Q: The site on this target, the bacterial peptidoglycan transglycosylase RlpA, features a phenylalanine set in a loop. A helical minibinder of 88 residues is modelled against it.

Target: MGFFGKAGPVRFSGVRRLAMIGLLAGMFGSTGPSLAHDEGDAASIQKGVASFYSDRFQGRTTASGDAFDQREFTAAHRTLPFGTKVLVTRPDNGRQVEVMINDRGPFVSGRVIDLSKSAARALGMLHRGTARVQLSLVD

Starting binder: SEDEVLEEIEPLIDKAVKKVAKSKKSKKAEAELAKLVIKFTKEYFKLRLKYGIVDESDIEENQDETKQFIKFLIYERLFKYKKKKKKQ

How do they meet?

A: That phenylalanine, the target's F107, lies against the binder's second and third helices. The third also covers the target's Y53, F57 and the stretch from R60 to G65. Every structure here, and every gain, loss or tie, is computed rather than measured. Each variant is compared with the parent sequence, the best design so far.

Q: Tell me if F69→Y with F72→T compromises binding.

A: Yes, severely, by prediction. The binder's F69 rests on the target's F57, while F72 fills a patch formed by Y53, F57, R60, T61 and T62. The variant has no reliable pose. Threonine is probably too small for that patch, though neither substitution is isolated.

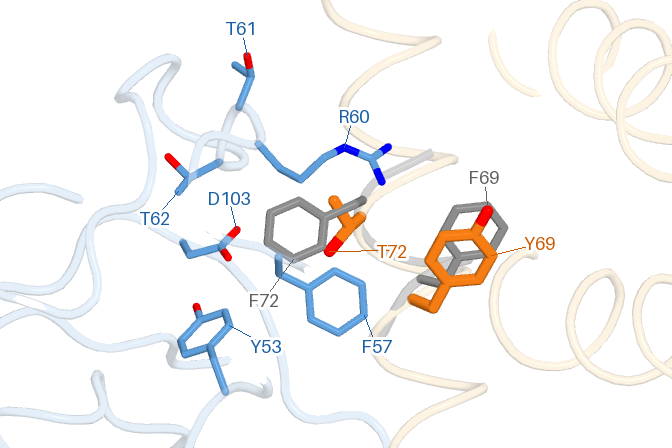
F69→Y and F72→T overlaid on the parent pose near Y53 and F57, with old side chains gray, new ones orange and target residues blue. These views use one predicted model apiece and draw its polar contacts as dashes; a bond that most other predictions lack is treated as absent in the text.

Q: I was wondering whether L73→F with F79→M makes a weaker binder.

A: Yes, a much weaker one is predicted. The binder's L73 only grazes the target's R60, and F79 lies on S64 and G65. Added bulk or a lost ring could be responsible, but no convincing complex emerges to separate them.

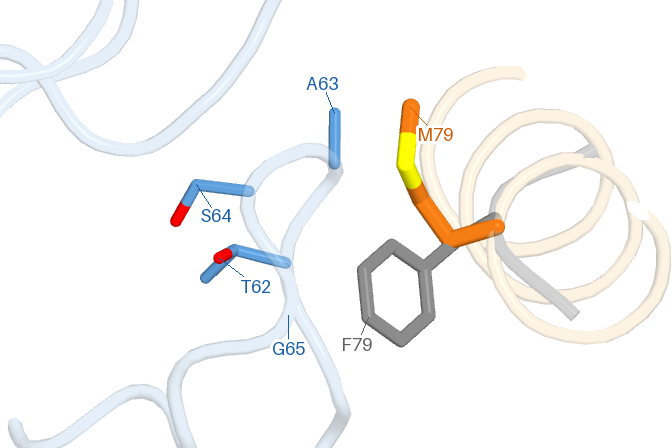
F79→M overlaid on the parent pose near target S64 and G65.

Q: Would you keep D64→K or drop it?

A: Drop it; predicted binding suffers badly. The binder's D64 forms a salt bridge with the target's R111. Lysine likely turns that attraction into repulsion, and the docking becomes uncertain.

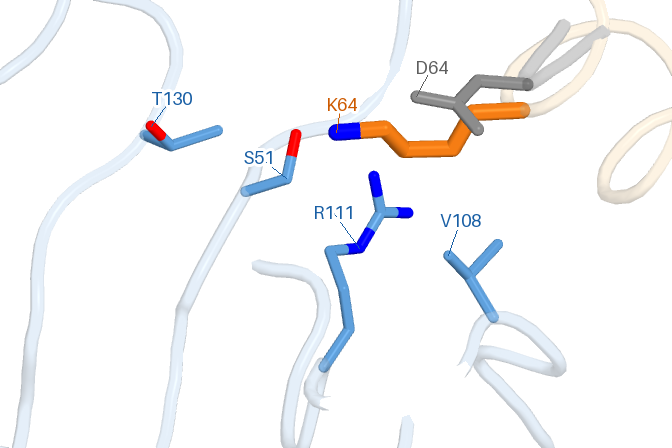
D64→K overlaid on the parent pose near target R111.

Q: Is F69→Y with F72→W stronger or weaker than the parent sequence?

A: Far weaker in the prediction, with no dependable pose. Tryptophan may be too large for the patch beside the target's Y53 and F57. Tyrosine's added hydroxyl is present again, however, so the blame stays shared.

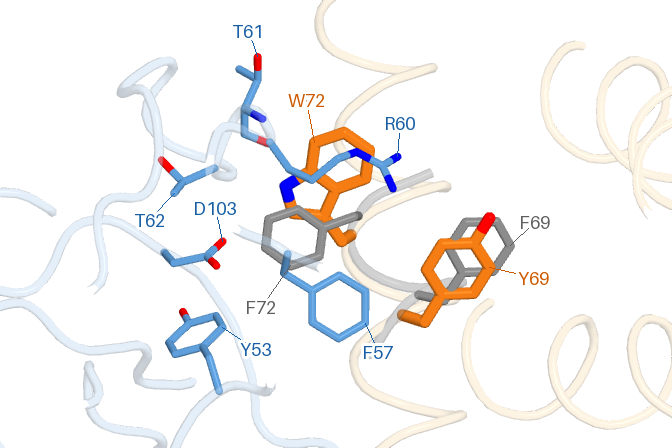
F69→Y and F72→W overlaid on the parent pose near target Y53 and F57.

Q: If we swap in K71→W and F72→R, does the binder hold on differently?

A: About as well, by prediction, but in a shifted pose. W71 keeps lysine's packing on the target's F107 and loses its salt bridge to D103. R72 still lies on Y53 and F57, and pairs with D114. The binder's E30 releases the target's R104, and A34 and V37 leave F107. In apparent compensation, its E2 and Y44 reach R56, and E10 pairs with R60. The parent sequence stays.

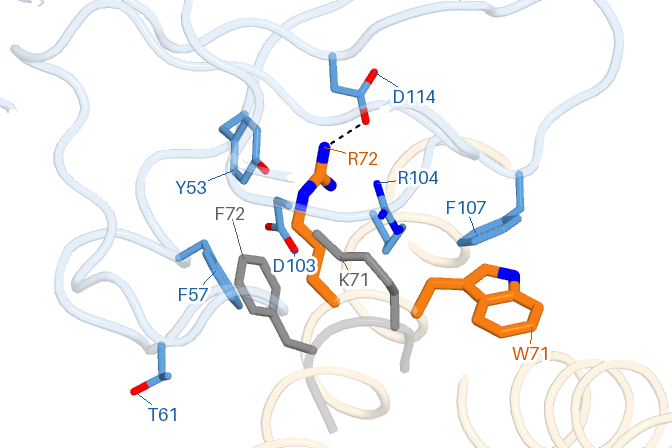
K71→W and F72→R among target Y53, F57, F107 and D114.

Q: Tell me if K71→Q alone compromises binding.

A: Yes, the computed loss is large, and the placement is doubtful. Neutral glutamine cannot form a salt bridge with the target's D103. The original pose seems to need that bridge, since the preceding variant does without it only in a different arrangement.

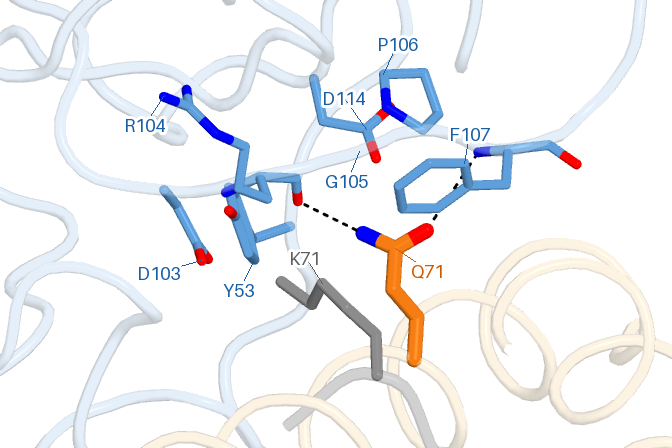
K71→Q near target D103 and F107.

Q: Might K71→L with E76→K make a weaker binder?

A: Yes, far weaker as modelled, without a settled pose. Leucine gives up the bridge to the target's D103. The binder's E76 pairs with R60 and hydrogen-bonds to the T61 backbone, so lysine there would face a like charge. Either could account for the loss.

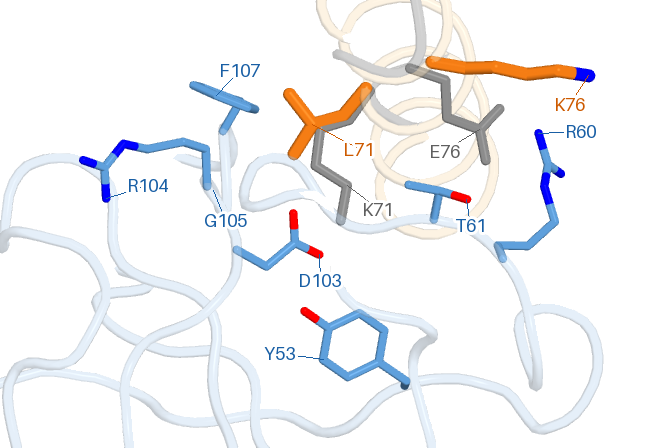
K71→L and E76→K overlaid on the parent pose near target D103 and R60.

Q: Would you keep Q68→A with F69→Y?

A: Drop it; expected binding falls steeply, and no trustworthy complex forms. The binder's Q68 packs on the target's Y53 and F57 and hydrogen-bonds to D114, which alanine is ill equipped to do. F69→Y is again a possible contributor.

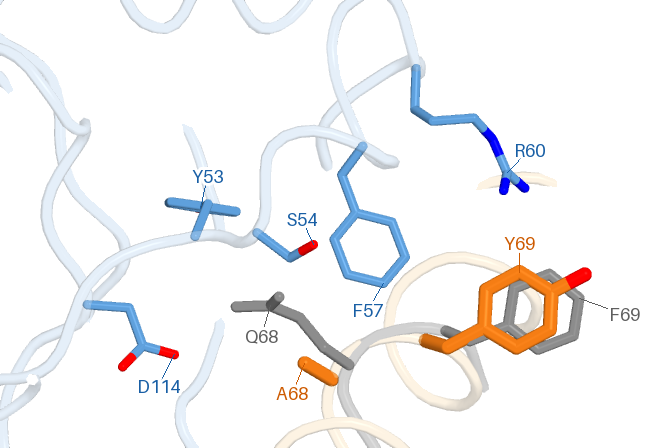
Q68→A and F69→Y overlaid on the parent pose near target Y53, F57 and D114.

Q: Which describes F72→V, stronger or weaker?

A: Much weaker, by prediction, with an unresolved pose. This isolates position 72. Valine is hydrophobic but short, and probably cannot span the target's surface from Y53 to T62 as the ring does.

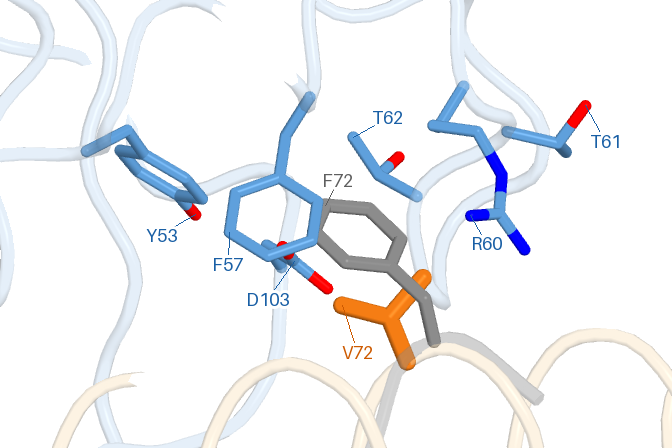
F72→V overlaid on the parent pose near target Y53, F57 and T62.

Q: Does swapping in E30→R change the binder's hold?

A: Yes, it is predicted to lose hold badly. E30, on the binder's second helix, forms a salt bridge with the target's R104. Arginine presumably repels that partner, and no credible docking remains.

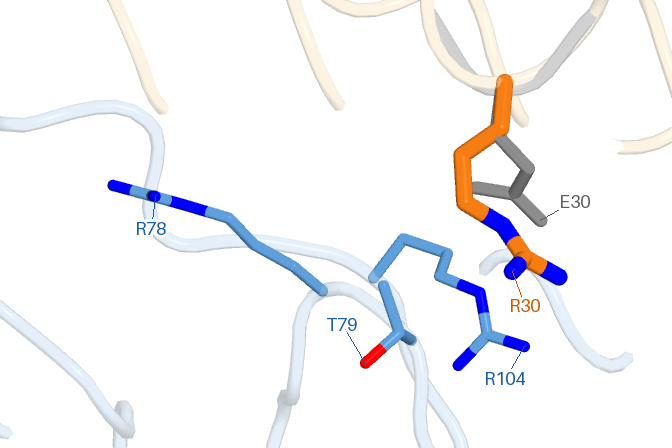
E30→R overlaid on the parent pose near target R78 and R104.

Q: Tell me if K67→A compromises binding.

A: It doesn't; predicted binding strengthens greatly. The binder's K67 hydrogen-bonds to the backbone of the target's F107, whereas alanine just brushes F107 and V108. Yet the binder's Q63 now packs on V108, and D64 on S51 and R111. Removing a long side chain may let the helix settle closer, outweighing the lost bond. This becomes the parent sequence.

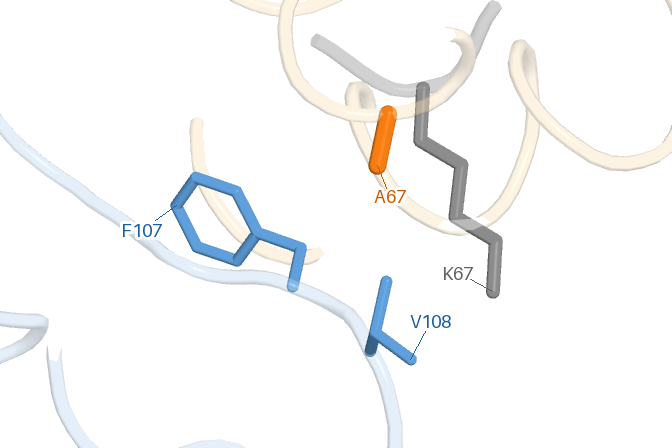
K67→A beside target F107 and V108.

Q: I was wondering whether A34→N weakens that binder.

A: Yes, it is modelled as weaker. Asparagine still touches the target's F107, but the binder's D64 loses packing on S51 and R111, and E65 on S54. A larger, polar group against the ring may nudge the binder out of place.

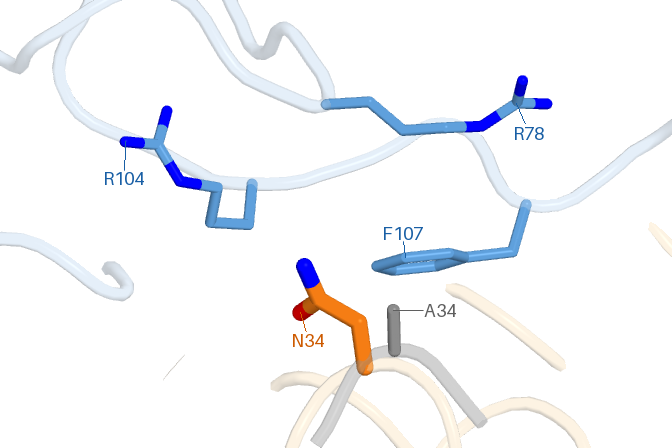
A34→N beside target F107.

Q: Keep or drop I38→V?

A: Either way; predicted binding hardly shifts. The shorter side chain nearly loses touch with the target's F107, and the binder's D64 comes off S51. Those contacts appear dispensable. The parent sequence retains isoleucine.

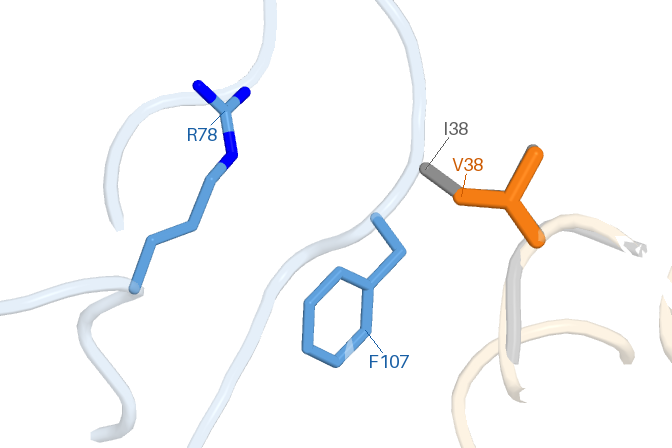
I38→V near target R78 and F107.

Q: Is V37→M with D64→Y a stronger binder or a weaker one?

A: A far weaker one, as computed. Methionine packs on the target's F107, as valine does. Y64 touches S51 and hydrogen-bonds to the F52 backbone, but forfeits the R111 salt bridge. The binder's Q63 also leaves V108, and E65 leaves S54. The lost bridge fits the D64→K result, although methionine may contribute.

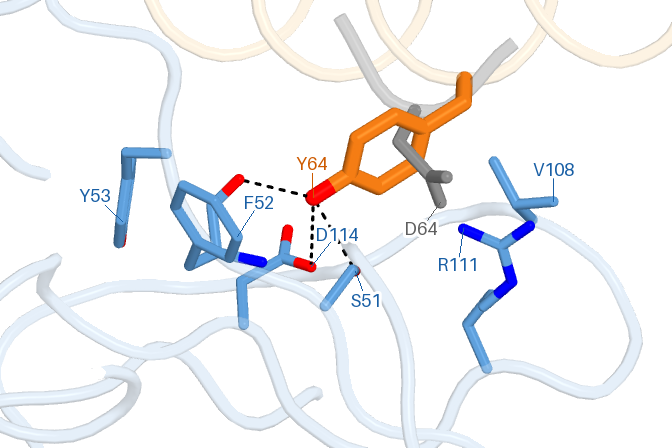
D64→Y near target S51, F52 and R111.

Q: If we swap in Y75→K, is the hold any different?

A: Yes, the predicted hold is far poorer, with no clear pose. The binder's Y75 packs on the target's A63 and R104. Lysine lacks that flat surface and would bring positive charge beside an arginine.

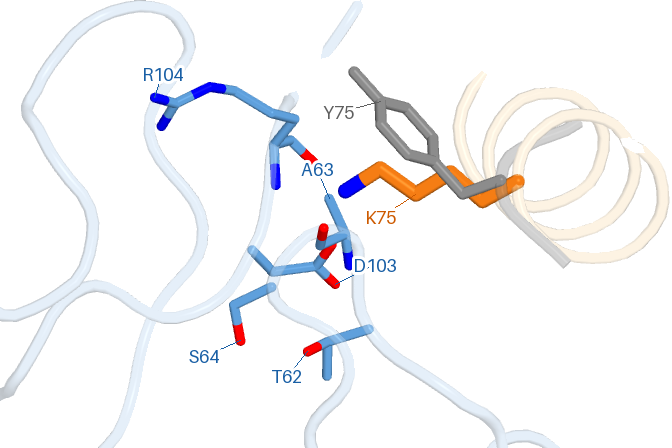
Y75→K overlaid on the parent pose near target A63 and R104.

Q: Tell me if Q63→K with F79→H compromises binding.

A: No, it strengthens predicted binding. K63 keeps glutamine's packing on the target's V108, though it sits near the like-charged R111, and the binder's D64 leaves S51. H79 retains the parent's ring contacts with T61, A63 and G65, adding hydrogen bonds to the backbone of T62 and A63. Those bonds are a plausible source of the gain, but neither substitution is tested alone. Both enter the parent sequence.

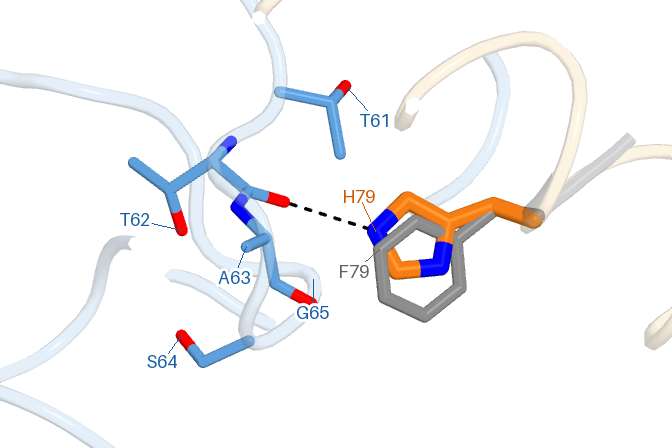
F79→H beside target T61, T62, A63 and G65, with the old binder overlaid on the new pose.

Q: Might E76→V make this a weaker binder?

A: Yes, much weaker in the model, and its position is uncertain. Valine's side chain can neither pair with the target's R60 nor hydrogen-bond to the T61 backbone, which suggests that glutamate serves as an anchor.

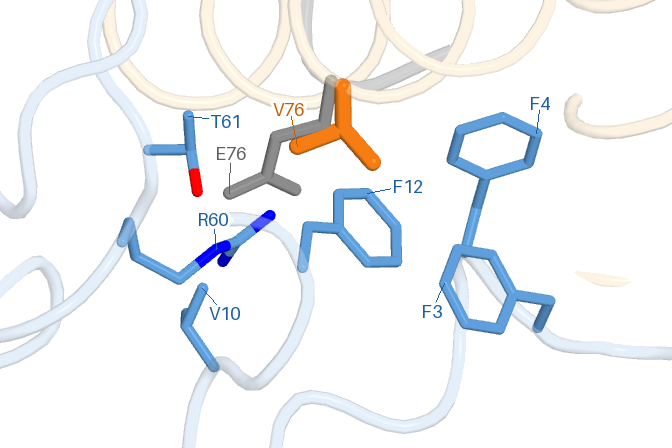
E76→V overlaid on the parent pose near target R60 and T61.

Q: Which design comes out best overall?

A: The one carrying Q63→K, K67→A and F79→H. It is predicted to bind far better than the start, with a confidently modelled interface.

Final binder: SEDEVLEEIEPLIDKAVKKVAKSKKSKKAEAELAKLVIKFTKEYFKLRLKYGIVDESDIEENKDETAQFIKFLIYERLHKYKKKKKKQ

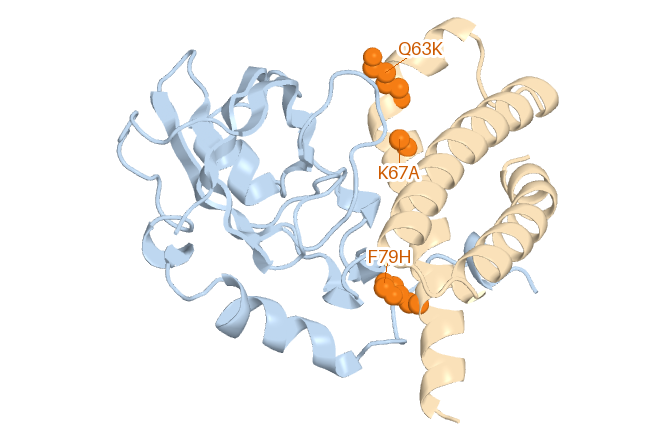
The final complex, with the target pale blue, the binder pale orange and the changed side chains as orange spheres.

Q: What does this target want from a binder?

A: The predictions favor matched charges around an aromatic center. The binder's E30, D64 and E76 meet the target's R104, R111 and R60, while K71 meets D103. F72 fills the patch beside Y53 and F57, and Y75 covers A63 and R104. Q68 and F69 flank F57, though their individual worth is untested.

Along the target's F107 loop, the predictions favor alanine at binder positions 34 and 67, while 38 accepts isoleucine or valine. At 79, a ring that can hydrogen-bond to backbone looks useful, at least alongside K63. In this pose, avoid reversing or removing those paired charges, shrinking F72, replacing Y75 with lysine, or crowding F107 with larger polar side chains.